# Editing a minibinder against a CheY-like receiver domain

The target is the CheY chemotaxis protein, or a CheY-like receiver (REC) domain, from Bacteroidota.

Target sequence: MPVSGPILIVDNDLEDQEFISAILKEIDPAINTHCFHDGQDALVYLVTTPQQPFLILCDVKMEGMNGLELRAHINDNDFLRKKSIPFVFFSDYATQENVTKAYDLTVQGFFEKANTHDGLKAQLELAVNYWKACLHPNRYFIT

Starting binder sequence: MSESEDLKEELRERVEELLKLARDLKNLLIKKAGGDDEKIRKAENIYEAFAERAEEIIDEAKDPEEAIEEIEILVEFAEELLERNQ

The predicted pose of the binder on its target:
Amino acid sequence: MPVSGPILIVDNDLEDQEFISAILKEIDPAINTHCFHDGQDALVYLVTTPQQPFLILCDVKMEGMNGLELRAHINDNDFLRKKSIPFVFFSDYATQENVTKAYDLTVQGFFEKANTHDGLKAQLELAVNYWKACLHPNRYFIT
Amino acid sequence: MSESEDLKEELRERVEELLKLARDLKNLLIKKAGGDDEKIRKAENIYEAFAERAEEIIDEAKDPEEAIEEIEILVEFAEELLERNQ
Repeated sequence: MPVSGPILIVDNDLEDQEFISAILKEIDPAINTHCFHDGQDALVYLVTTPQQPFLILCDVKMEGMNGLELRAHINDNDFLRKKSIPFVFFSDYATQENVTKAYDLTVQGFFEKANTHDGLKAQLELAVNYWKACLHPNRYFIT
Repeated sequence: MSESEDLKEELRERVEELLKLARDLKNLLIKKAGGDDEKIRKAENIYEAFAERAEEIIDEAKDPEEAIEEIEILVEFAEELLERNQ
């Protein structure tokens, strides 16, 4: 199944944003990405976009609204929660506390970023291909 | 005034309310930016995102009631962001 909406990259590190975007294009050249420096920028986009994002790849540790706060805000807002956008953490800082909190907020996955291009690409392939293989919610938000 | 004209006026009022909140949020974020050009640009982009979405809602809505409902979601969100950044 094709990627049926943009992939959002919410990460404070511009180099990581660029690496992830480039790897996603290697995986599927049709993928469009939107990058956000913090959770508030991503949240404004989610509320104002006419598009239906395919996947959110979010860092946990960010200045301003961090990833856990962003996820909590999405859960607490009926409009955003009902968009049913898969939310996966992709972070350098995978502590037991953060992983537990993330899954308490019902995220759809948590990766600790690999430190090599091949490792990072393998992780991103898993995340993207999983949702491409699923009956993705975007198929059902037509009316 | 007809019901349709009443709803169009209500829509105008709700859009004006939204744009005021978004402008207030932008101005607050610019004040907090302390001259940081990137933060100023982000604040301007936030205002434009709300304004552009409001225009799309008006252009695409089947009727004024639908548009009002969608604008109200944006109003509530802008209010929350404004409070968060106080």

Every structure and every verdict of better or poorer here comes from computation, not from measured binding.

## 1. E80K/R84A

What happens when the binder's helix 3 takes the edits E80K/R84A? Predicted affinity falls. Binder R84 lies against target M65 and forms a salt bridge with target E69, and alanine can do neither. Binder E80 only grazes target H73, and lysine finds no lasting partner. Losing the arginine is the likelier cause, though the edits are not tested separately. The starting design remains the parent sequence.

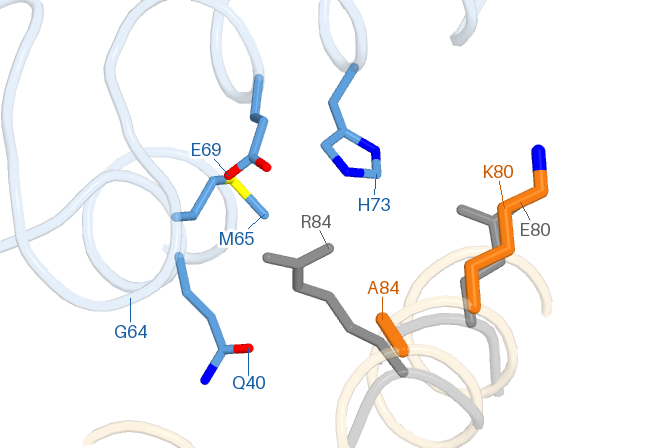
R84A and E80K near target M65, E69 and H73, with old side chains in gray, new ones in orange and target residues in blue. The close-ups each come from a single predicted structure, whose polar contacts are dashed; a bond that most other predictions lack is treated as absent in the text.

## 2. K42V/L81A

How does the binder fare with K42V in helix 2 and L81A in helix 3? It is a far poorer predicted binder. In the parent sequence, K42 pairs with the charge of target D41, and L81 rests against target Q40. The variant cannot be placed reliably on the target, so its contacts are unknown and neither edit can be singled out. Both are discarded.

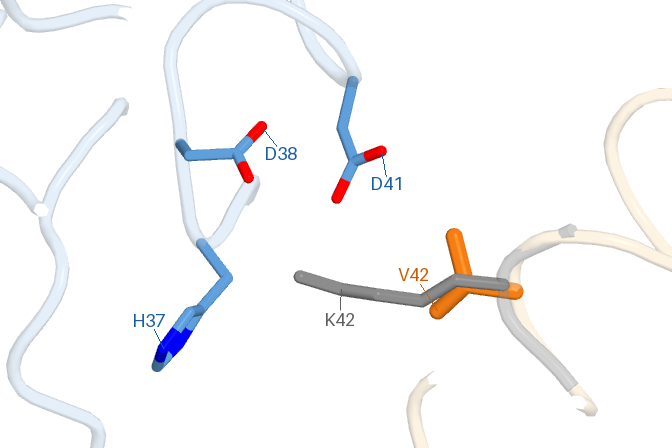
K42V near target H37, D38 and D41, with the variant laid onto the parent sequence's pose.

## 3. K62E/F77I

What comes of combining K62E, in a loop, with F77I, in helix 3? Predicted affinity rises. Binder position 62 makes no persistent target contact with either charge. At binder position 77, isoleucine meets target L43 and V47 just as phenylalanine does. A compact branched side chain may fit this hydrophobic patch more comfortably than a ring, but the charge reversal could also contribute. Both edits enter the parent sequence.

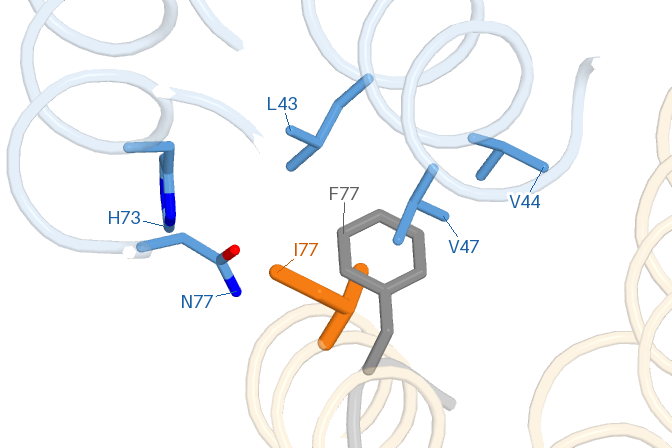
F77I among target L43, V44, V47, H73 and N77.

## 4. L81H/N85L

And if the end of helix 3 receives L81H/N85L? Predicted affinity decreases sharply. Histidine retains the leucine's contact with target Q40 and adds a hydrogen bond to target D41. However, leucine at binder position 85 cannot make the asparagine's hydrogen bond to Q40, and binder I73 loses touch with target F79. The new bond evidently fails to offset the other changes, and the pair is dropped.

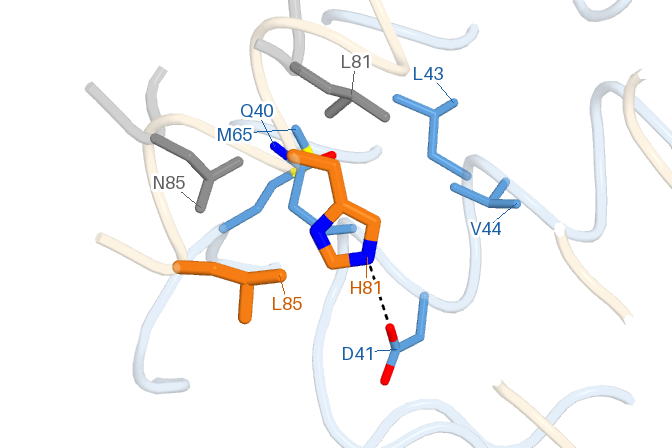
L81H and N85L beside target Q40, D41, L43, V44 and M65.

## 5. I73G

What does I73G, in helix 3, do on its own? It makes a much better predicted binder. The isoleucine's contact with target F79 goes, but the binder's backbone here now hydrogen-bonds to target N77. Elsewhere, binder F50 reaches target V47, binder R53 reaches target P50, and binder E70 takes over at F79. Glycine usually costs helix stability, yet removing the side chain seems to let the two proteins settle closer. The edit is carried forward.

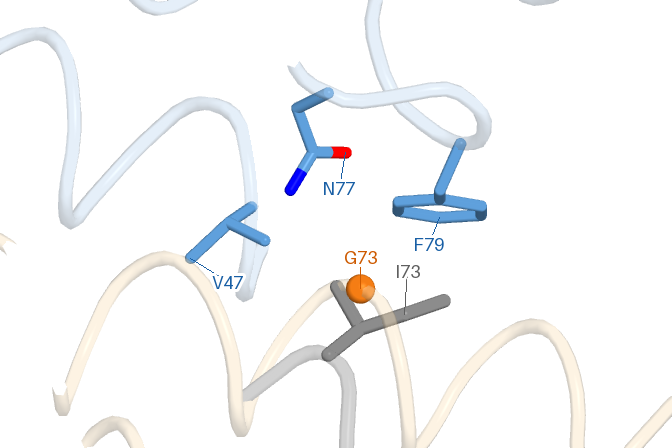
I73G with target V47, N77 and F79.

## 6. E76L

Which way does E76L, also in helix 3, move the prediction? Predicted affinity decreases. The binder's glutamate only skims target D76, N77 and D78, and leucine skims just N77. Such faint contacts explain little, although a hydrophobic side chain may be a poor match for this polar edge. The parent sequence keeps E76.

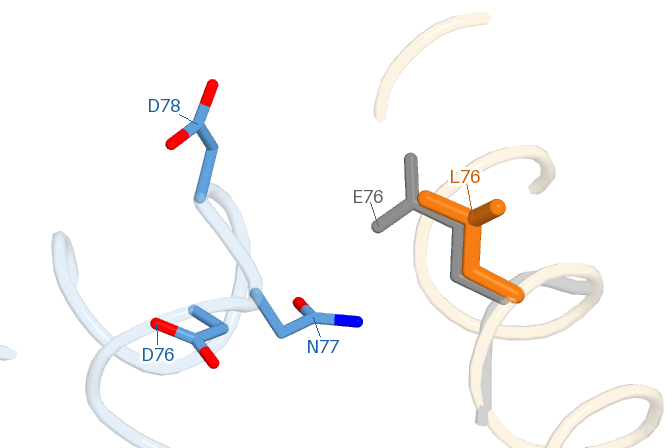
E76L next to target D76, N77 and D78.

## 7. A49Y/I77V

Suppose A49Y in helix 2 comes with I77V in helix 3: what follows? Predicted affinity falls steeply. Tyrosine touches target T48, as alanine does. Valine keeps target L43 and V47 but gives up the isoleucine's contacts with target N77 and L80, while binder I46 loses target V44. A bulky ring in place of alanine could wedge the surfaces apart, though this step cannot divide the blame. Neither edit is kept.

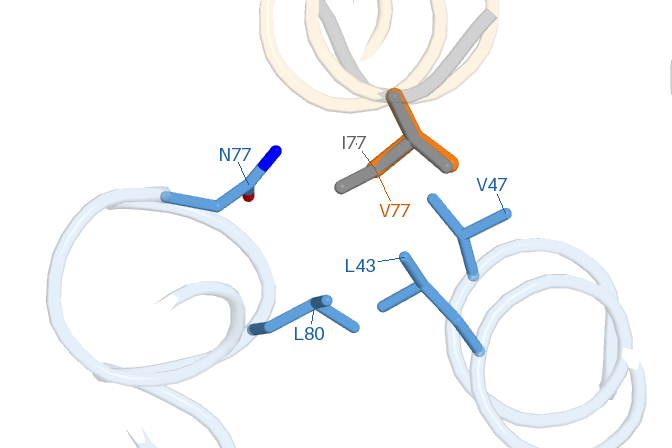
I77V facing target L43, V47, N77 and L80.

## 8. L74M/E80L

What is the effect of L74M/E80L in helix 3? The variant is a better predicted binder. Binder L74 touches target V47, and the longer, flexible methionine extends to T48 as well. Binder E80 by now both hydrogen-bonds to target H73 and lies against it; leucine gives up the bond but stays against the histidine. Broader nonpolar coverage plausibly explains the gain, with each edit's share unknown. Both join the parent sequence.

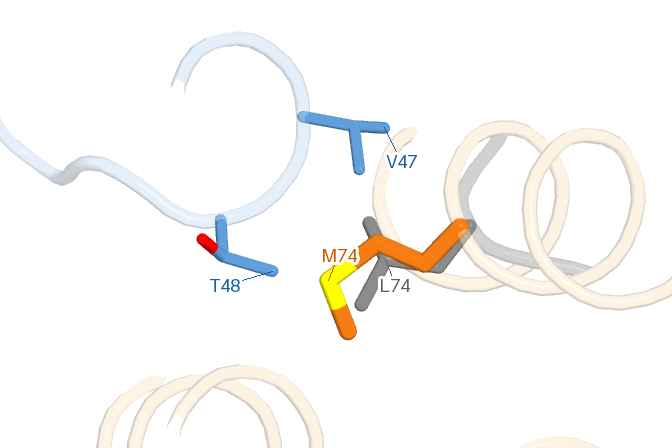
L74M alongside target V47 and T48.

## 9. I46L/E76R

Where does I46L in helix 2, with E76R in helix 3, leave the design? Predicted affinity is about the same. Leucine covers target V44 as isoleucine does, suggesting that either hydrophobic shape serves. Arginine only brushes target N77 and finds no salt bridge among the nearby acidic residues. The parent sequence stands.

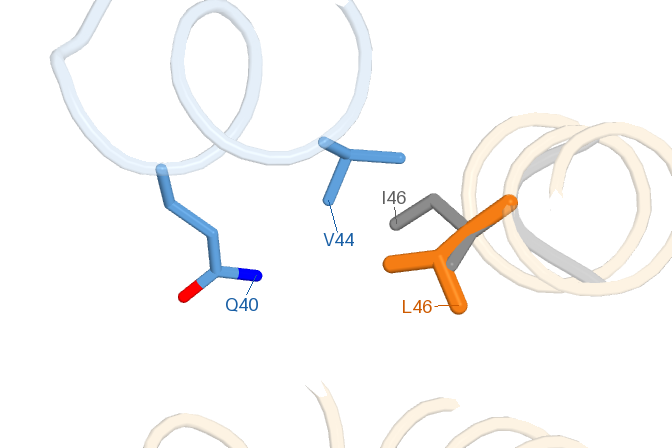
I46L near target Q40 and V44.

## 10. E56V

How does the design respond to E56V in helix 2? Predicted affinity hardly moves. The glutamate's faint contact with target P50 disappears, and binder M74 slips off target T48. Binder position 56 appears too peripheral for a hydrophobic side chain to gain anything, and the edit is left behind.

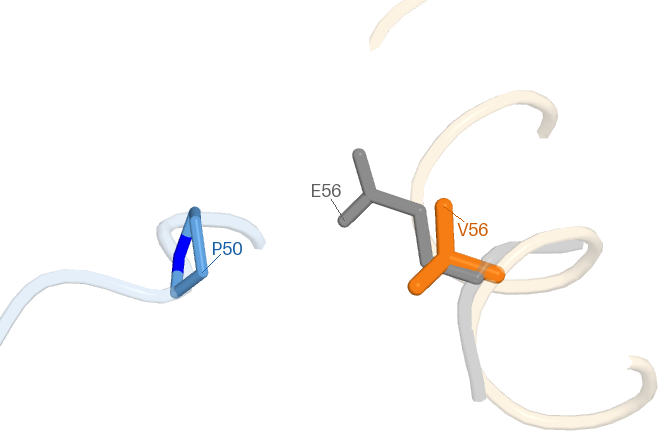
E56V in the vicinity of target P50.

## 11. K42Q

What about K42Q in helix 2? Predicted affinity holds roughly level. The salt bridge to target D41 is gone, and glutamine forms no stable contact in its place, so this charge pair seems dispensable. That casts suspicion on L81A in step 2, although valine at binder position 42 need not behave like glutamine. The parent sequence retains K42.

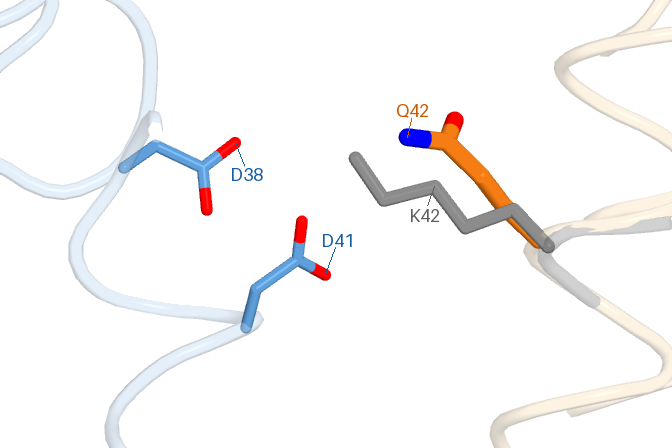
K42Q opposite target D38 and D41.

## 12. L80M

What does L80M bring to helix 3? The variant is a comparable predicted binder. Methionine preserves the leucine's contact with target H73 and also reaches target M65. Either nonpolar side chain seems to suit this spot, and the added contact brings no clear benefit. Leucine stays.

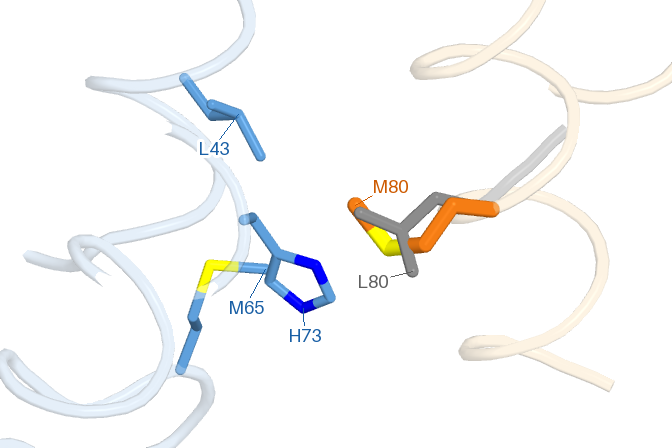
L80M with target L43, M65 and H73.

## 13. E56Q/G73L

How does E56Q in helix 2 work out alongside G73L in helix 3? Predicted affinity falls. Glutamine grazes target P50 much as glutamate does. Leucine keeps the backbone hydrogen bond to target N77, so that bond does not require glycine, and it also touches target F79. Binder F50 gains target V44, while binder M74 loses T48. Read with steps 5 and 10, this suggests that bulk at binder position 73 is the problem. The pair is set aside.

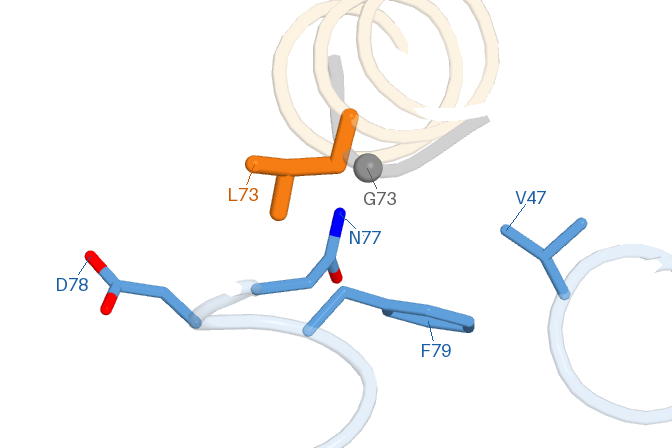
G73L beside target V47, N77, D78 and F79.

## 14. I77K

What happens with I77K in helix 3? Predicted affinity decreases greatly. The binder's isoleucine nestles against target L43, V47 and N77, whereas the lysine variant yields no trustworthy arrangement of the complex. Burying a charge against this largely hydrophobic patch is probably too costly. The parent sequence keeps isoleucine.

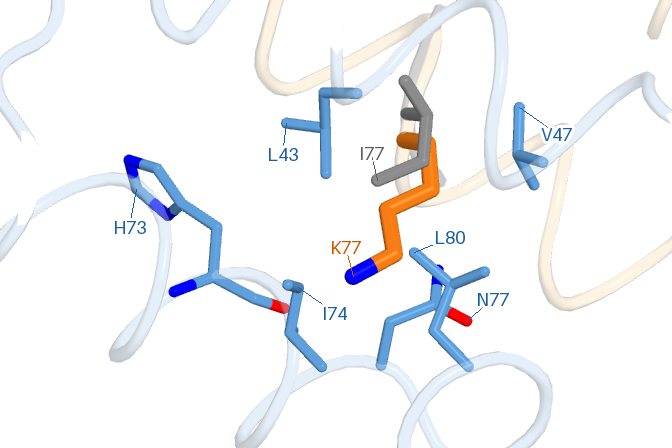
I77K among target L43, V47, H73, I74, N77 and L80, with the variant superimposed on the parent sequence's pose.

## 15. E70H

How does E70H in helix 3 compare? Predicted affinity is essentially unchanged. Histidine lies against target F79, as glutamate does, and adds a hydrogen bond to the backbone of target V47. Meanwhile, binder M74 loses target T48. The changes may cancel, or both may be minor, and the edit is not adopted.

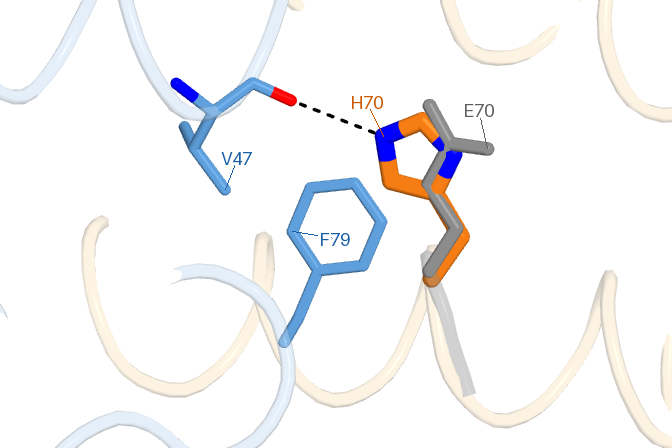
E70H near target V47 and F79.

## 16. F50T/M74Y

What results from F50T in helix 2 together with M74Y in helix 3? The variant is a much poorer predicted binder. Binder F50 covers target V47 and T48, whereas the small threonine scarcely reaches T48. Tyrosine retains the methionine's contacts with both, and binder I77 gains target L80. Lost hydrophobic cover at position 50 is a likely cause, but the rigid tyrosine could also crowd the interface. Both edits are rejected.

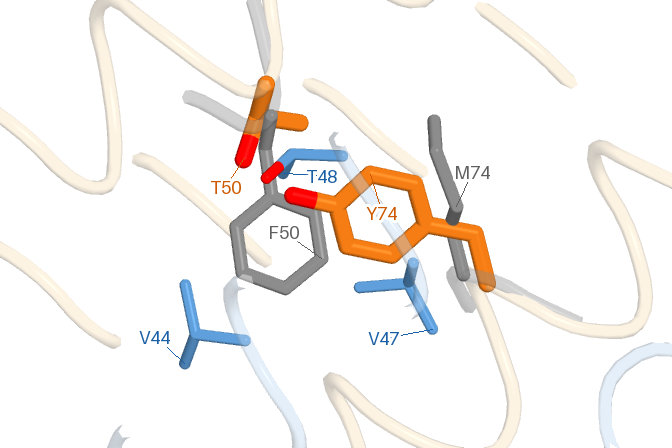
M74Y and F50T facing target V44, V47 and T48.

## 17. K42R/N85Q

What changes with K42R in helix 2 and N85Q in helix 3? Predicted affinity stays much the same. Arginine forms salt bridges with target D38 as well as D41, and binder F50 gains target V44. Glutamine trades the asparagine's hydrogen bond to target Q40 for a glancing touch, and binder R84 loses its hydrogen bond to the backbone of target G64. These gains and losses may balance or simply matter little. The parent sequence is unaltered.

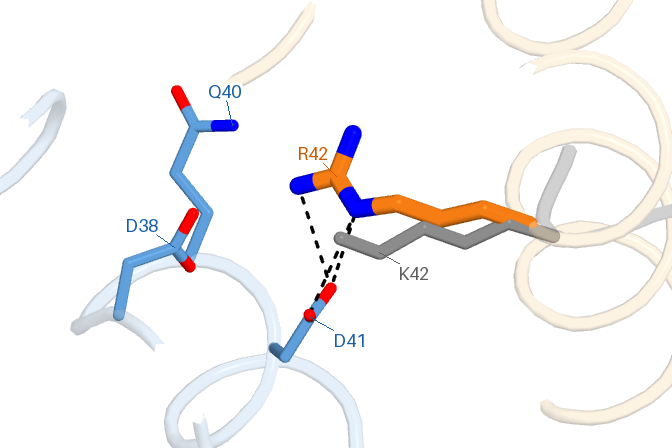
K42R opposite target D38, Q40 and D41.

## 18. I77V

What does I77V in helix 3 do alone? The variant is about as good a predicted binder as the parent sequence. Valine loses target N77 but holds target L43 and V47, which seem to be the contacts that count. This points toward A49Y as the trouble in step 7, although the parent sequence has changed since then. Isoleucine remains.

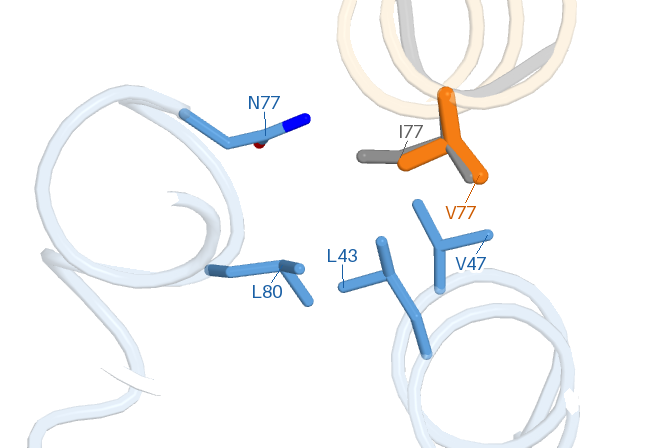
I77V with target L43, V47, N77 and L80.

## The resulting design and what the target asks for

The best design is the one from step 8, carrying K62E/I73G/L74M/F77I/E80L. It is a far better predicted binder than the starting design, and its interface is modelled with confidence.

Final binder sequence: MSESEDLKEELRERVEELLKLARDLKNLLIKKAGGDDEKIRKAENIYEAFAERAEEIIDEAEDPEEAIEEIEGMVEIAELLLERNQ

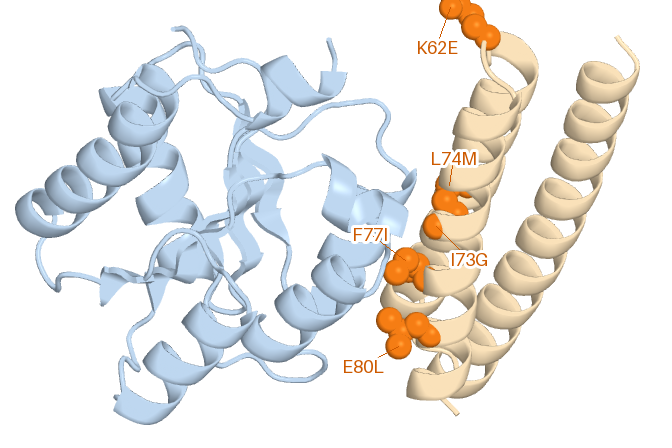
The whole final complex, with the target in pale blue, the binder in pale orange and side chains that differ from the start as orange spheres.

The predictions favor a close, largely nonpolar fit over target L43, V44, V47 and T48. On the binder, that means isoleucine or valine at 77, isoleucine or leucine at 46, phenylalanine at 50, methionine at 74 and a small residue at 49, with R53 reaching target T48 and P50. The clearest gain from a single edit comes from glycine at binder position 73, next to target N77, with binder E70 lying against target F79.

Further along helix 3, the predictions favor leucine or methionine at binder position 80 against target H73. They also support keeping binder L81 and N85 at target Q40, and binder R84 at target G64, M65 and E69, though these residues are only tested in paired edits. Binder positions 42, 56 and 70 appear more tolerant.

The predictions argue against lysine at binder position 77 and leucine at 76. Bulk at 73, probably bulk at 49, and shrinking F50 or L81 also look unfavorable. An extra hydrogen bond or salt bridge at the rim does not reliably raise predicted affinity, and the fit over the hydrophobic patch appears to matter more.